A binder for this site had to settle against two kinds of surface: strands bearing aromatic and aliphatic side chains, and loops carrying amides and charges of both signs. Covering nonpolar groups releases water, but covering a polar group without giving it a partner carries a cost. The target was chloroplast outer envelope pore protein 21 from flowering plants, possibly just one domain of it. All structures and binding effects described here came from modelling and are not laboratory results.

Target sequence: MQTSLRYGGDSKSLRIHAKEKFLLSDNKFHLQVHGELDTKTGGPSFFAAIIRSFYPELSASTGIGIQYDKHHDGPKYCLRGKKAFPISSNGLLSFNIKGRVEYDREFKKKNARAAAELTWGILNFQQDQDIQLKLGYDVSDNVVPYLKLRENNWSLTADLNGRWNIRFDL

The starting design was a 64-residue helical minibinder: DEEERLVFKLFFLLDQRYRLKVALRRLREAGGGNEEAIKEVEEQIKRVDERIAETVRELIRAQQ

Its first helix lay along the site. Binder Val7, Phe8, Phe11 and Leu14 covered a nonpolar patch that included target Leu5, Tyr7, Leu14, Trp164, Ile166 and Phe168. Binder Glu3, Arg19 and Arg26 formed salt bridges with target Lys40, Glu151 and Asp128, respectively, while binder Asp15 sat near the like charge of Glu151. Each variant was built on and compared with the template, the best design up to that point. All changes were to the binder.

The first variant combined E3Y and R19Y, and came out far ahead in the prediction. Glu3 had offered target Lys40 a salt bridge; Tyr3 instead packed against Lys40 and target Tyr7 and hydrogen-bonded to the backbone of target Leu14. Tyr19 traded the bridge to target Glu151 for hydrogen bonds with both Glu151 and Asn152. Binder Glu4 also gained polar links to target Tyr7 and Lys12. Tyrosine can cover surface and satisfy a polar partner at once, which may have been worth more than exposed ion pairs. Both changes entered the template.

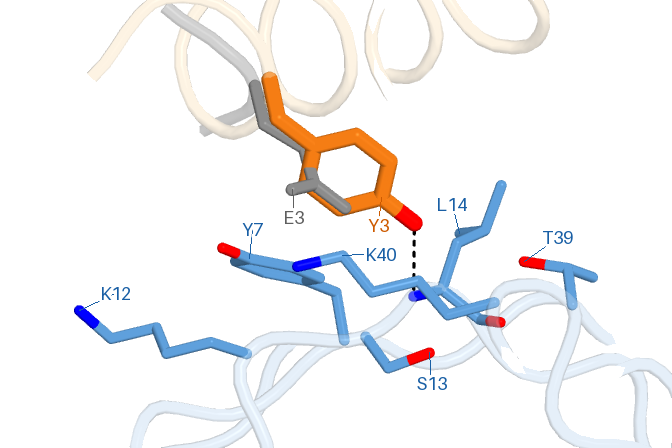
E3Y near target Tyr7, Leu14 and Lys40, with the old side chain gray, the new one orange and target residues blue. In every panel, a dashed line is a polar contact in that particular model; the discussion ignores those that don't recur across predictions.

With E4M, the design fell behind in the prediction. Methionine packed on target Tyr7 and Trp164, but could reproduce neither glutamate's hydrogen bond to Tyr7 nor its salt bridge with Lys12. The extra nonpolar contact apparently did not repay those losses.

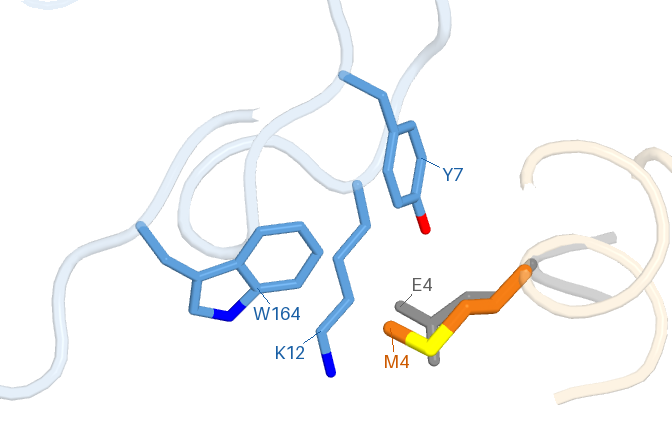
E4M beside target Tyr7, Lys12 and Trp164.

Pairing E4I with R25Y also left the variant behind, and its modelled pose shifted. Ile4 kept no steady hold on the target, giving up the polar links of Glu4. Farther along the helix, Tyr25 packed on target Phe125 and Gln126, where Arg25 had bridged to Asp128. Either change could have moved the binder.

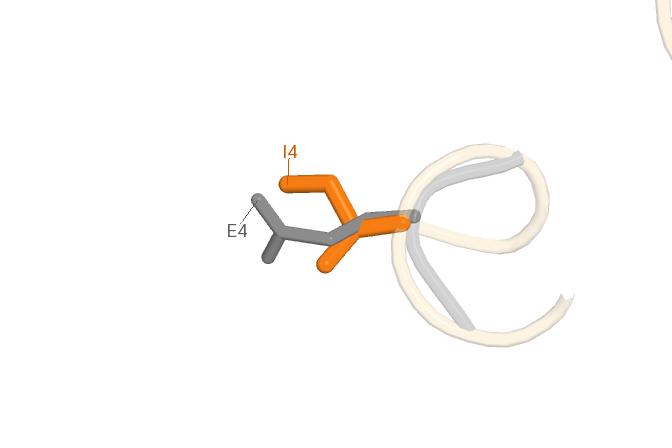
E4I, with the old binder laid onto the new pose and no target residue near enough to draw.

L10Q with R26F came out far behind, and the model could not place the binder with confidence. In the template, Leu10 rested on target Leu5, while Arg26 lay against target Gln127 and paired with Asp128. One change made a greasy contact polar and the other removed a complementary charge, but there were no reliable new contacts to tell their effects apart.

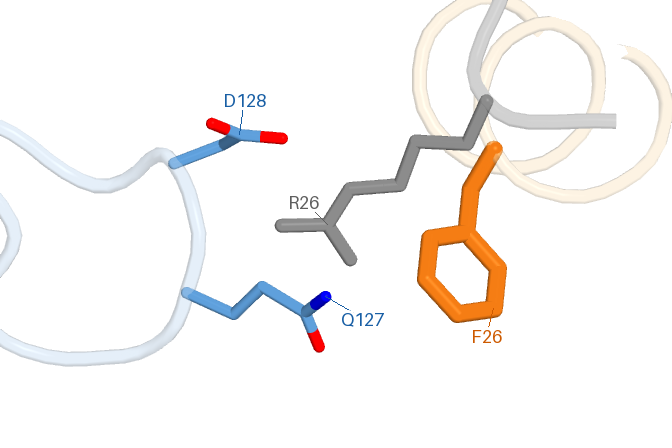
R26F with target Gln127 and Asp128.

The conservative pair E4D and R51K trailed far behind in the prediction. Asp4, one methylene shorter than glutamate, still bonded to target Tyr7 and Lys12. Position 51, on the second helix, had no steady target contact with either side chain. Binder Phe11 lost its packing on target Arg6, but the contacts did not explain so large a drop.

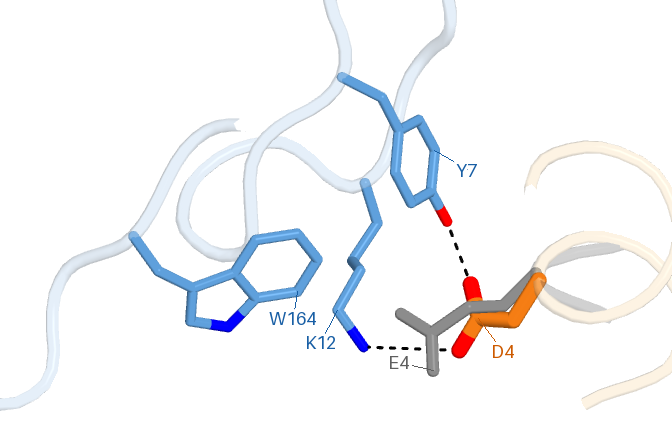
E4D among target Tyr7, Lys12 and Trp164.

Changing L14I and D15A together put the design far behind. The branched Ile14 kept contact with target Phe168 but exchanged Leu170 for Leu5. Ala15 removed the acid near target Glu151 and packed on Trp154 and Phe168, yet binder Tyr19 lost its hydrogen bonds to Glu151 and Asn152. Any relief from repulsion seemed to be outweighed by this rearrangement, despite a new bond from binder Tyr18 to target Asn153.

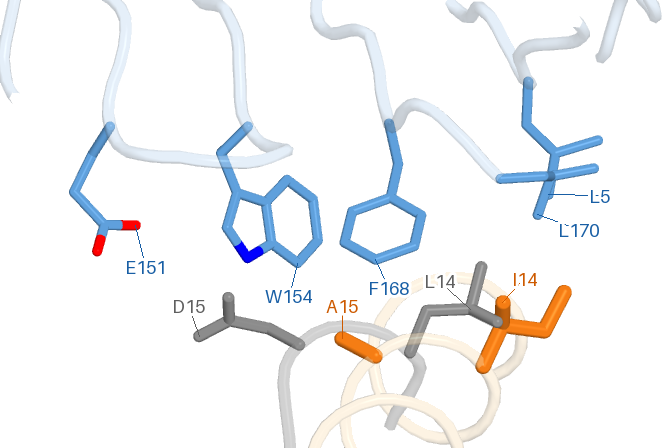
L14I and D15A facing target Leu5, Glu151, Trp154, Phe168 and Leu170.

For V7Y with R26H, the prediction came out far behind and offered no trustworthy pose. Binder Val7 had fitted against target Tyr7 and Leu14, where a large ring may have lacked room. Histidine, shorter than arginine and mostly neutral, was also a poorer chemical match for target Asp128.

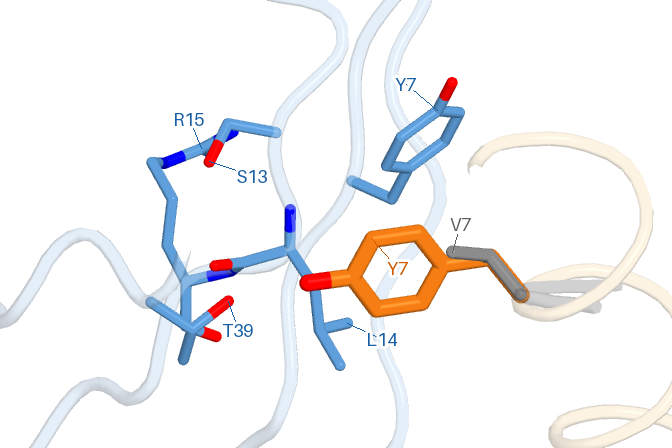
V7Y laid onto the earlier pose, near target Tyr7, Ser13, Leu14 and Thr39.

A variant carrying E4S and L14K likewise finished far behind, its placement uncertain. Serine lacked the charge and reach with which Glu4 had engaged target Lys12. Lysine brought a charge to where binder Leu14 had packed on target Phe168 and Leu170, a plausible penalty on so nonpolar a surface.

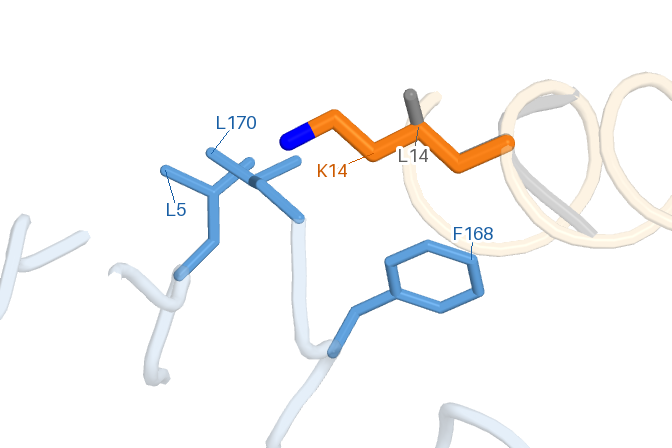
L14K laid onto the earlier pose, beside target Leu5, Phe168 and Leu170.

D15F and Y19R together came out about level with the template, which was retained. Phe15 kept the contact with target Trp154 without placing a negative charge near Glu151. Arg19, however, only grazed Glu151, and the hydrogen bonds of Tyr19 were gone. A gain at one position may have cancelled a loss at the other.

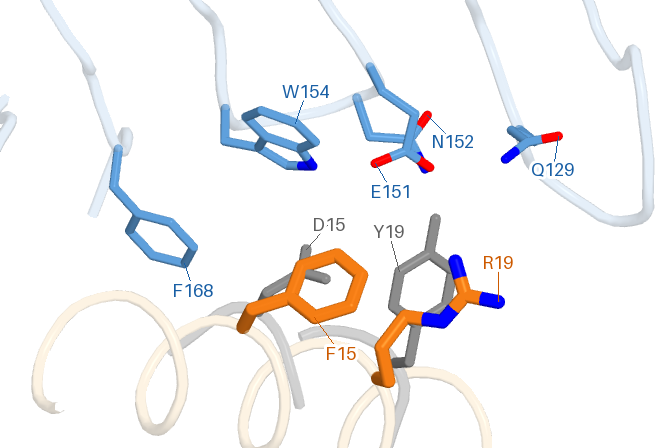
D15F and Y19R near target Glu151, Asn152, Trp154 and Phe168.

Combining Y3E with Y18N dropped the design far behind in the prediction. Glu3 recovered its bridge to target Lys40 but gave up the ring packing and backbone hydrogen bond of Tyr3, and the neighbouring binder residues Glu4, Val7 and Phe11 lost contacts too. Asn18 hardly reached the target, whereas Tyr18 had lain on Asn152 and Asn153. The pattern suggested that Tyr3 helped seat its end of the helix, though the changes were not separated.

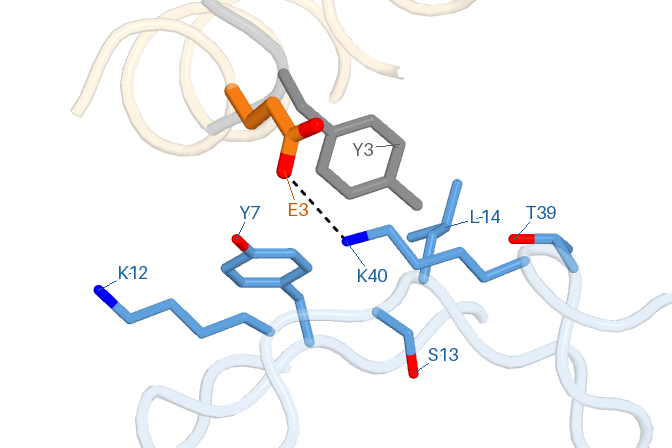
Y3E with target Tyr7, Leu14, Thr39 and Lys40.

F11Y plus Y19H came out behind. Binder Phe11 sat in the middle of the nonpolar patch; tyrosine kept much of that packing and added hydrogen bonds to the backbone of target Leu5, Tyr7 and Ile166. His19, meanwhile, made no lasting contact in place of the bonds from Tyr19 to target Glu151 and Asn152. That loss, or the cost of burying a hydroxyl, could have outweighed the new bonds.

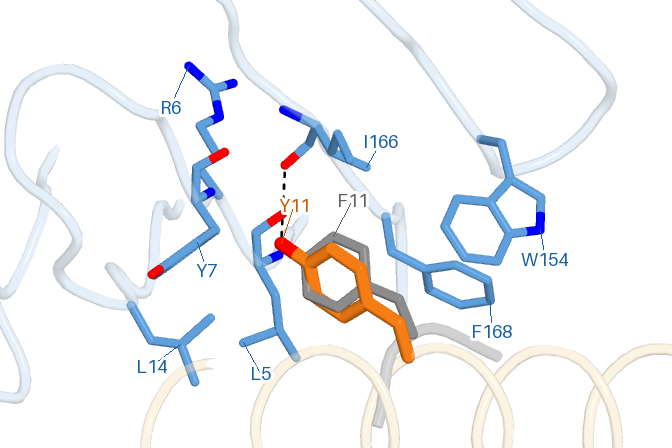
F11Y surrounded by target Leu5, Tyr7, Leu14, Trp154, Ile166 and Phe168.

The prediction was essentially unchanged by V22R with R26Y, so neither was kept. Arg22 packed on target Asp128, as valine had, and added hydrogen bonds to the backbone of Gln127 and Asp128. Tyr26 lost steady contact with that loop. The Arg26 salt bridge was therefore dispensable here, perhaps because another arginine had taken hold of the same residues.

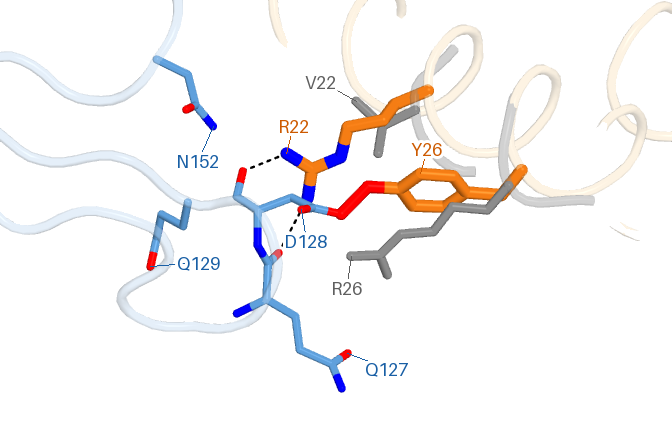
V22R and R26Y by target Gln127 and Asp128.

L10R and L59M sent the variant far behind, with no dependable model of the complex. Leu59, on the second helix, had only brushed target Leu14, while arginine put a charge where Leu10 had met target Leu5. Both polar replacements of Leu10 had now accompanied a lost pose, hinting at a need for hydrophobicity, although neither was tried alone.

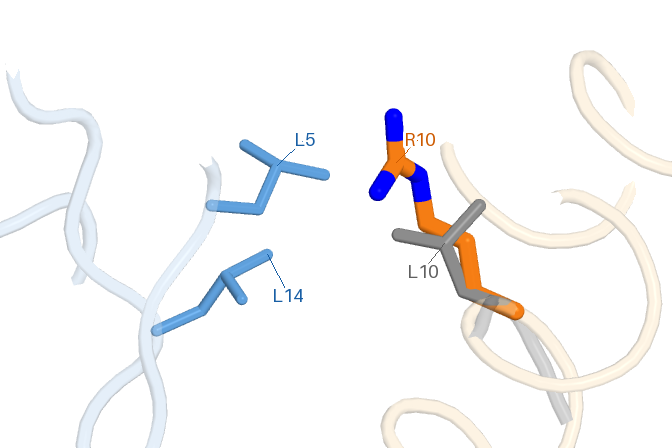
L10R laid onto the earlier pose, next to target Leu5 and Leu14.

Y18S with R26K came out roughly even and was not adopted. Lys26 preserved the salt bridge to target Asp128 without arginine's packing on Gln127. Ser18 made only glancing contact with target Asn153 and Phe168, so the large ring of Tyr18 had apparently contributed little.

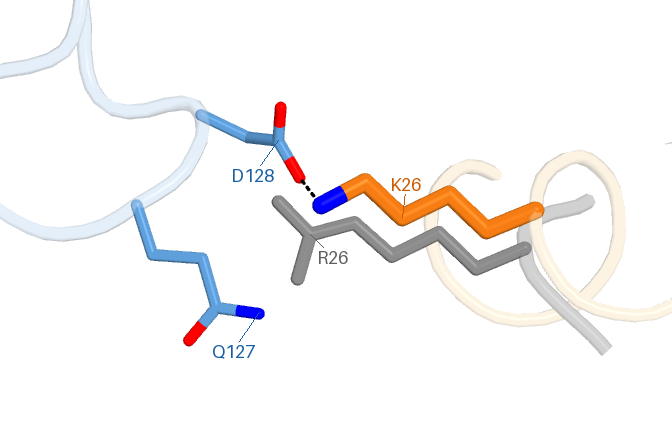
R26K opposite target Gln127 and Asp128.

The prediction placed L14M with R26G behind the template. Met14 kept leucine's contacts with target Phe168 and Leu170 and also reached Leu5. Gly26 gave up both Gln127 and Asp128 on the target, with no replacement arginine this time. Glycine also tends to weaken helices, making it the likelier liability, though methionine's flexibility might have contributed.

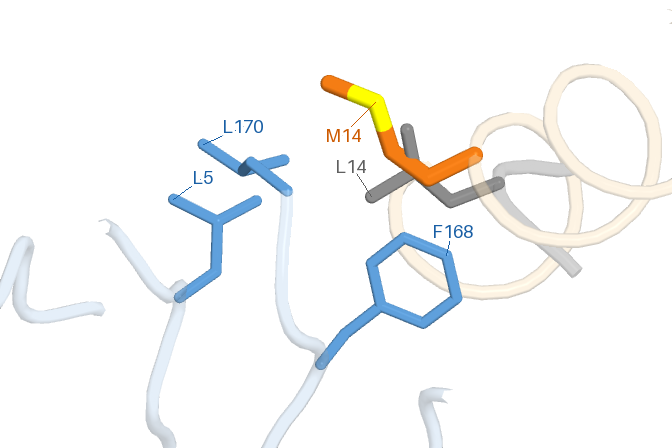
L14M against target Leu5, Phe168 and Leu170.

On its own, V7S came out behind. Serine still touched target Tyr7 and Leu14, and binder Tyr3 gained contacts, but binder Glu4 lost its bridge to target Lys12 and binder Tyr19 its bond to target Asn152. A small polar group probably covered this nonpolar spot less well than valine.

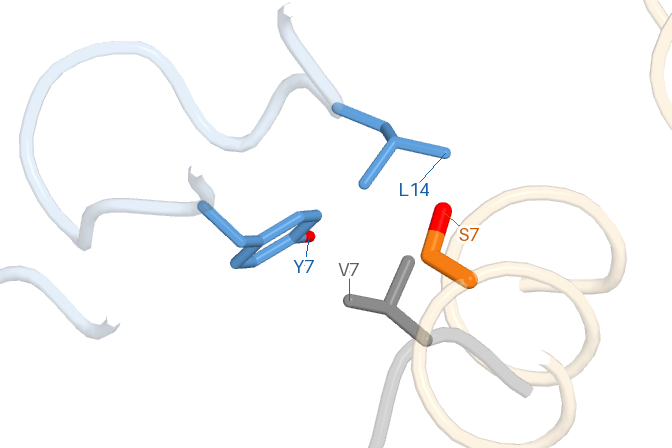
V7S beside target Tyr7 and Leu14.

Y18V together with V22M moved ahead in the prediction. Val18 kept contact with target Asn153 and exchanged Asn152 for Phe168, extending the nonpolar face of the helix. Met22 packed on target Asp128, as Val22 had. Valine may have suited the edge of Phe168 better than tyrosine, serine or asparagine, but the longer methionine could share the credit. Both changes were carried into the template.

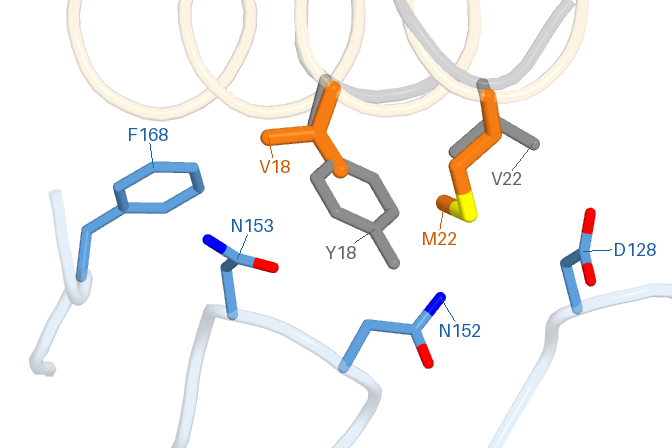
Y18V and V22M with target Asp128, Asn152, Asn153 and Phe168.

D15R, made alone on that template, came out ahead in the prediction and was kept. Aspartate had held a negative charge close to target Glu151; arginine formed a salt bridge with it and lay against Trp154. Turning repulsion into attraction was the likely benefit, one that the uncharged alanine and phenylalanine could not have supplied in full.

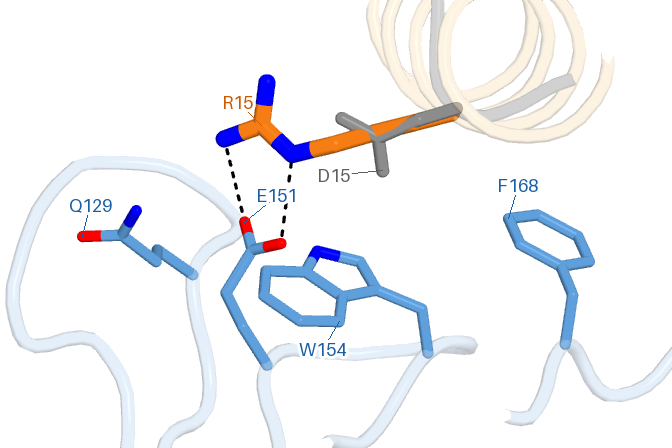
D15R near target Glu151, Trp154 and Phe168.

This was the best design overall, carrying E3Y, D15R, Y18V, R19Y and V22M. It came out far ahead of the start in the prediction, with a confidently modelled interface.

Final sequence: DEYERLVFKLFFLLRQRVYLKMALRRLREAGGGNEEAIKEVEEQIKRVDERIAETVRELIRAQQ

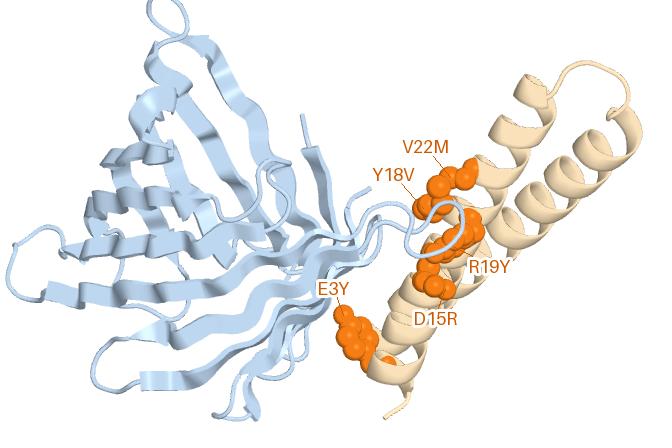
The final complex, with the target pale blue, the binder pale orange and side chains that differ from the start as orange spheres.

The predictions favored a helix with a closely fitted nonpolar centre. Binder Val7, Phe8, Phe11 and Leu14 carried it, covering the target patch from Leu5 and Tyr7 to Ile166, Phe168 and Leu170, with Leu10 retained alongside and a compact valine at 18. Around that centre they favored specific polar partners: tyrosine at 3 for target Tyr7, Lys40 and the Leu14 backbone, glutamate at 4 for Tyr7 and Lys12, arginine at 15 for Glu151, and tyrosine at 19 for Glu151 and Asn152. The target's Asp128 loop appeared more tolerant, and was served by Met22 and Arg26.

The choices to avoid, by the same predictions, were an acid facing target Glu151, serine at binder position 7 and replacement of Glu4. With less certainty, because they came in paired changes, the warnings extended to a bulky ring at 7, polar or charged side chains at 10 and 14, and leaving the Asp128 loop without a basic partner.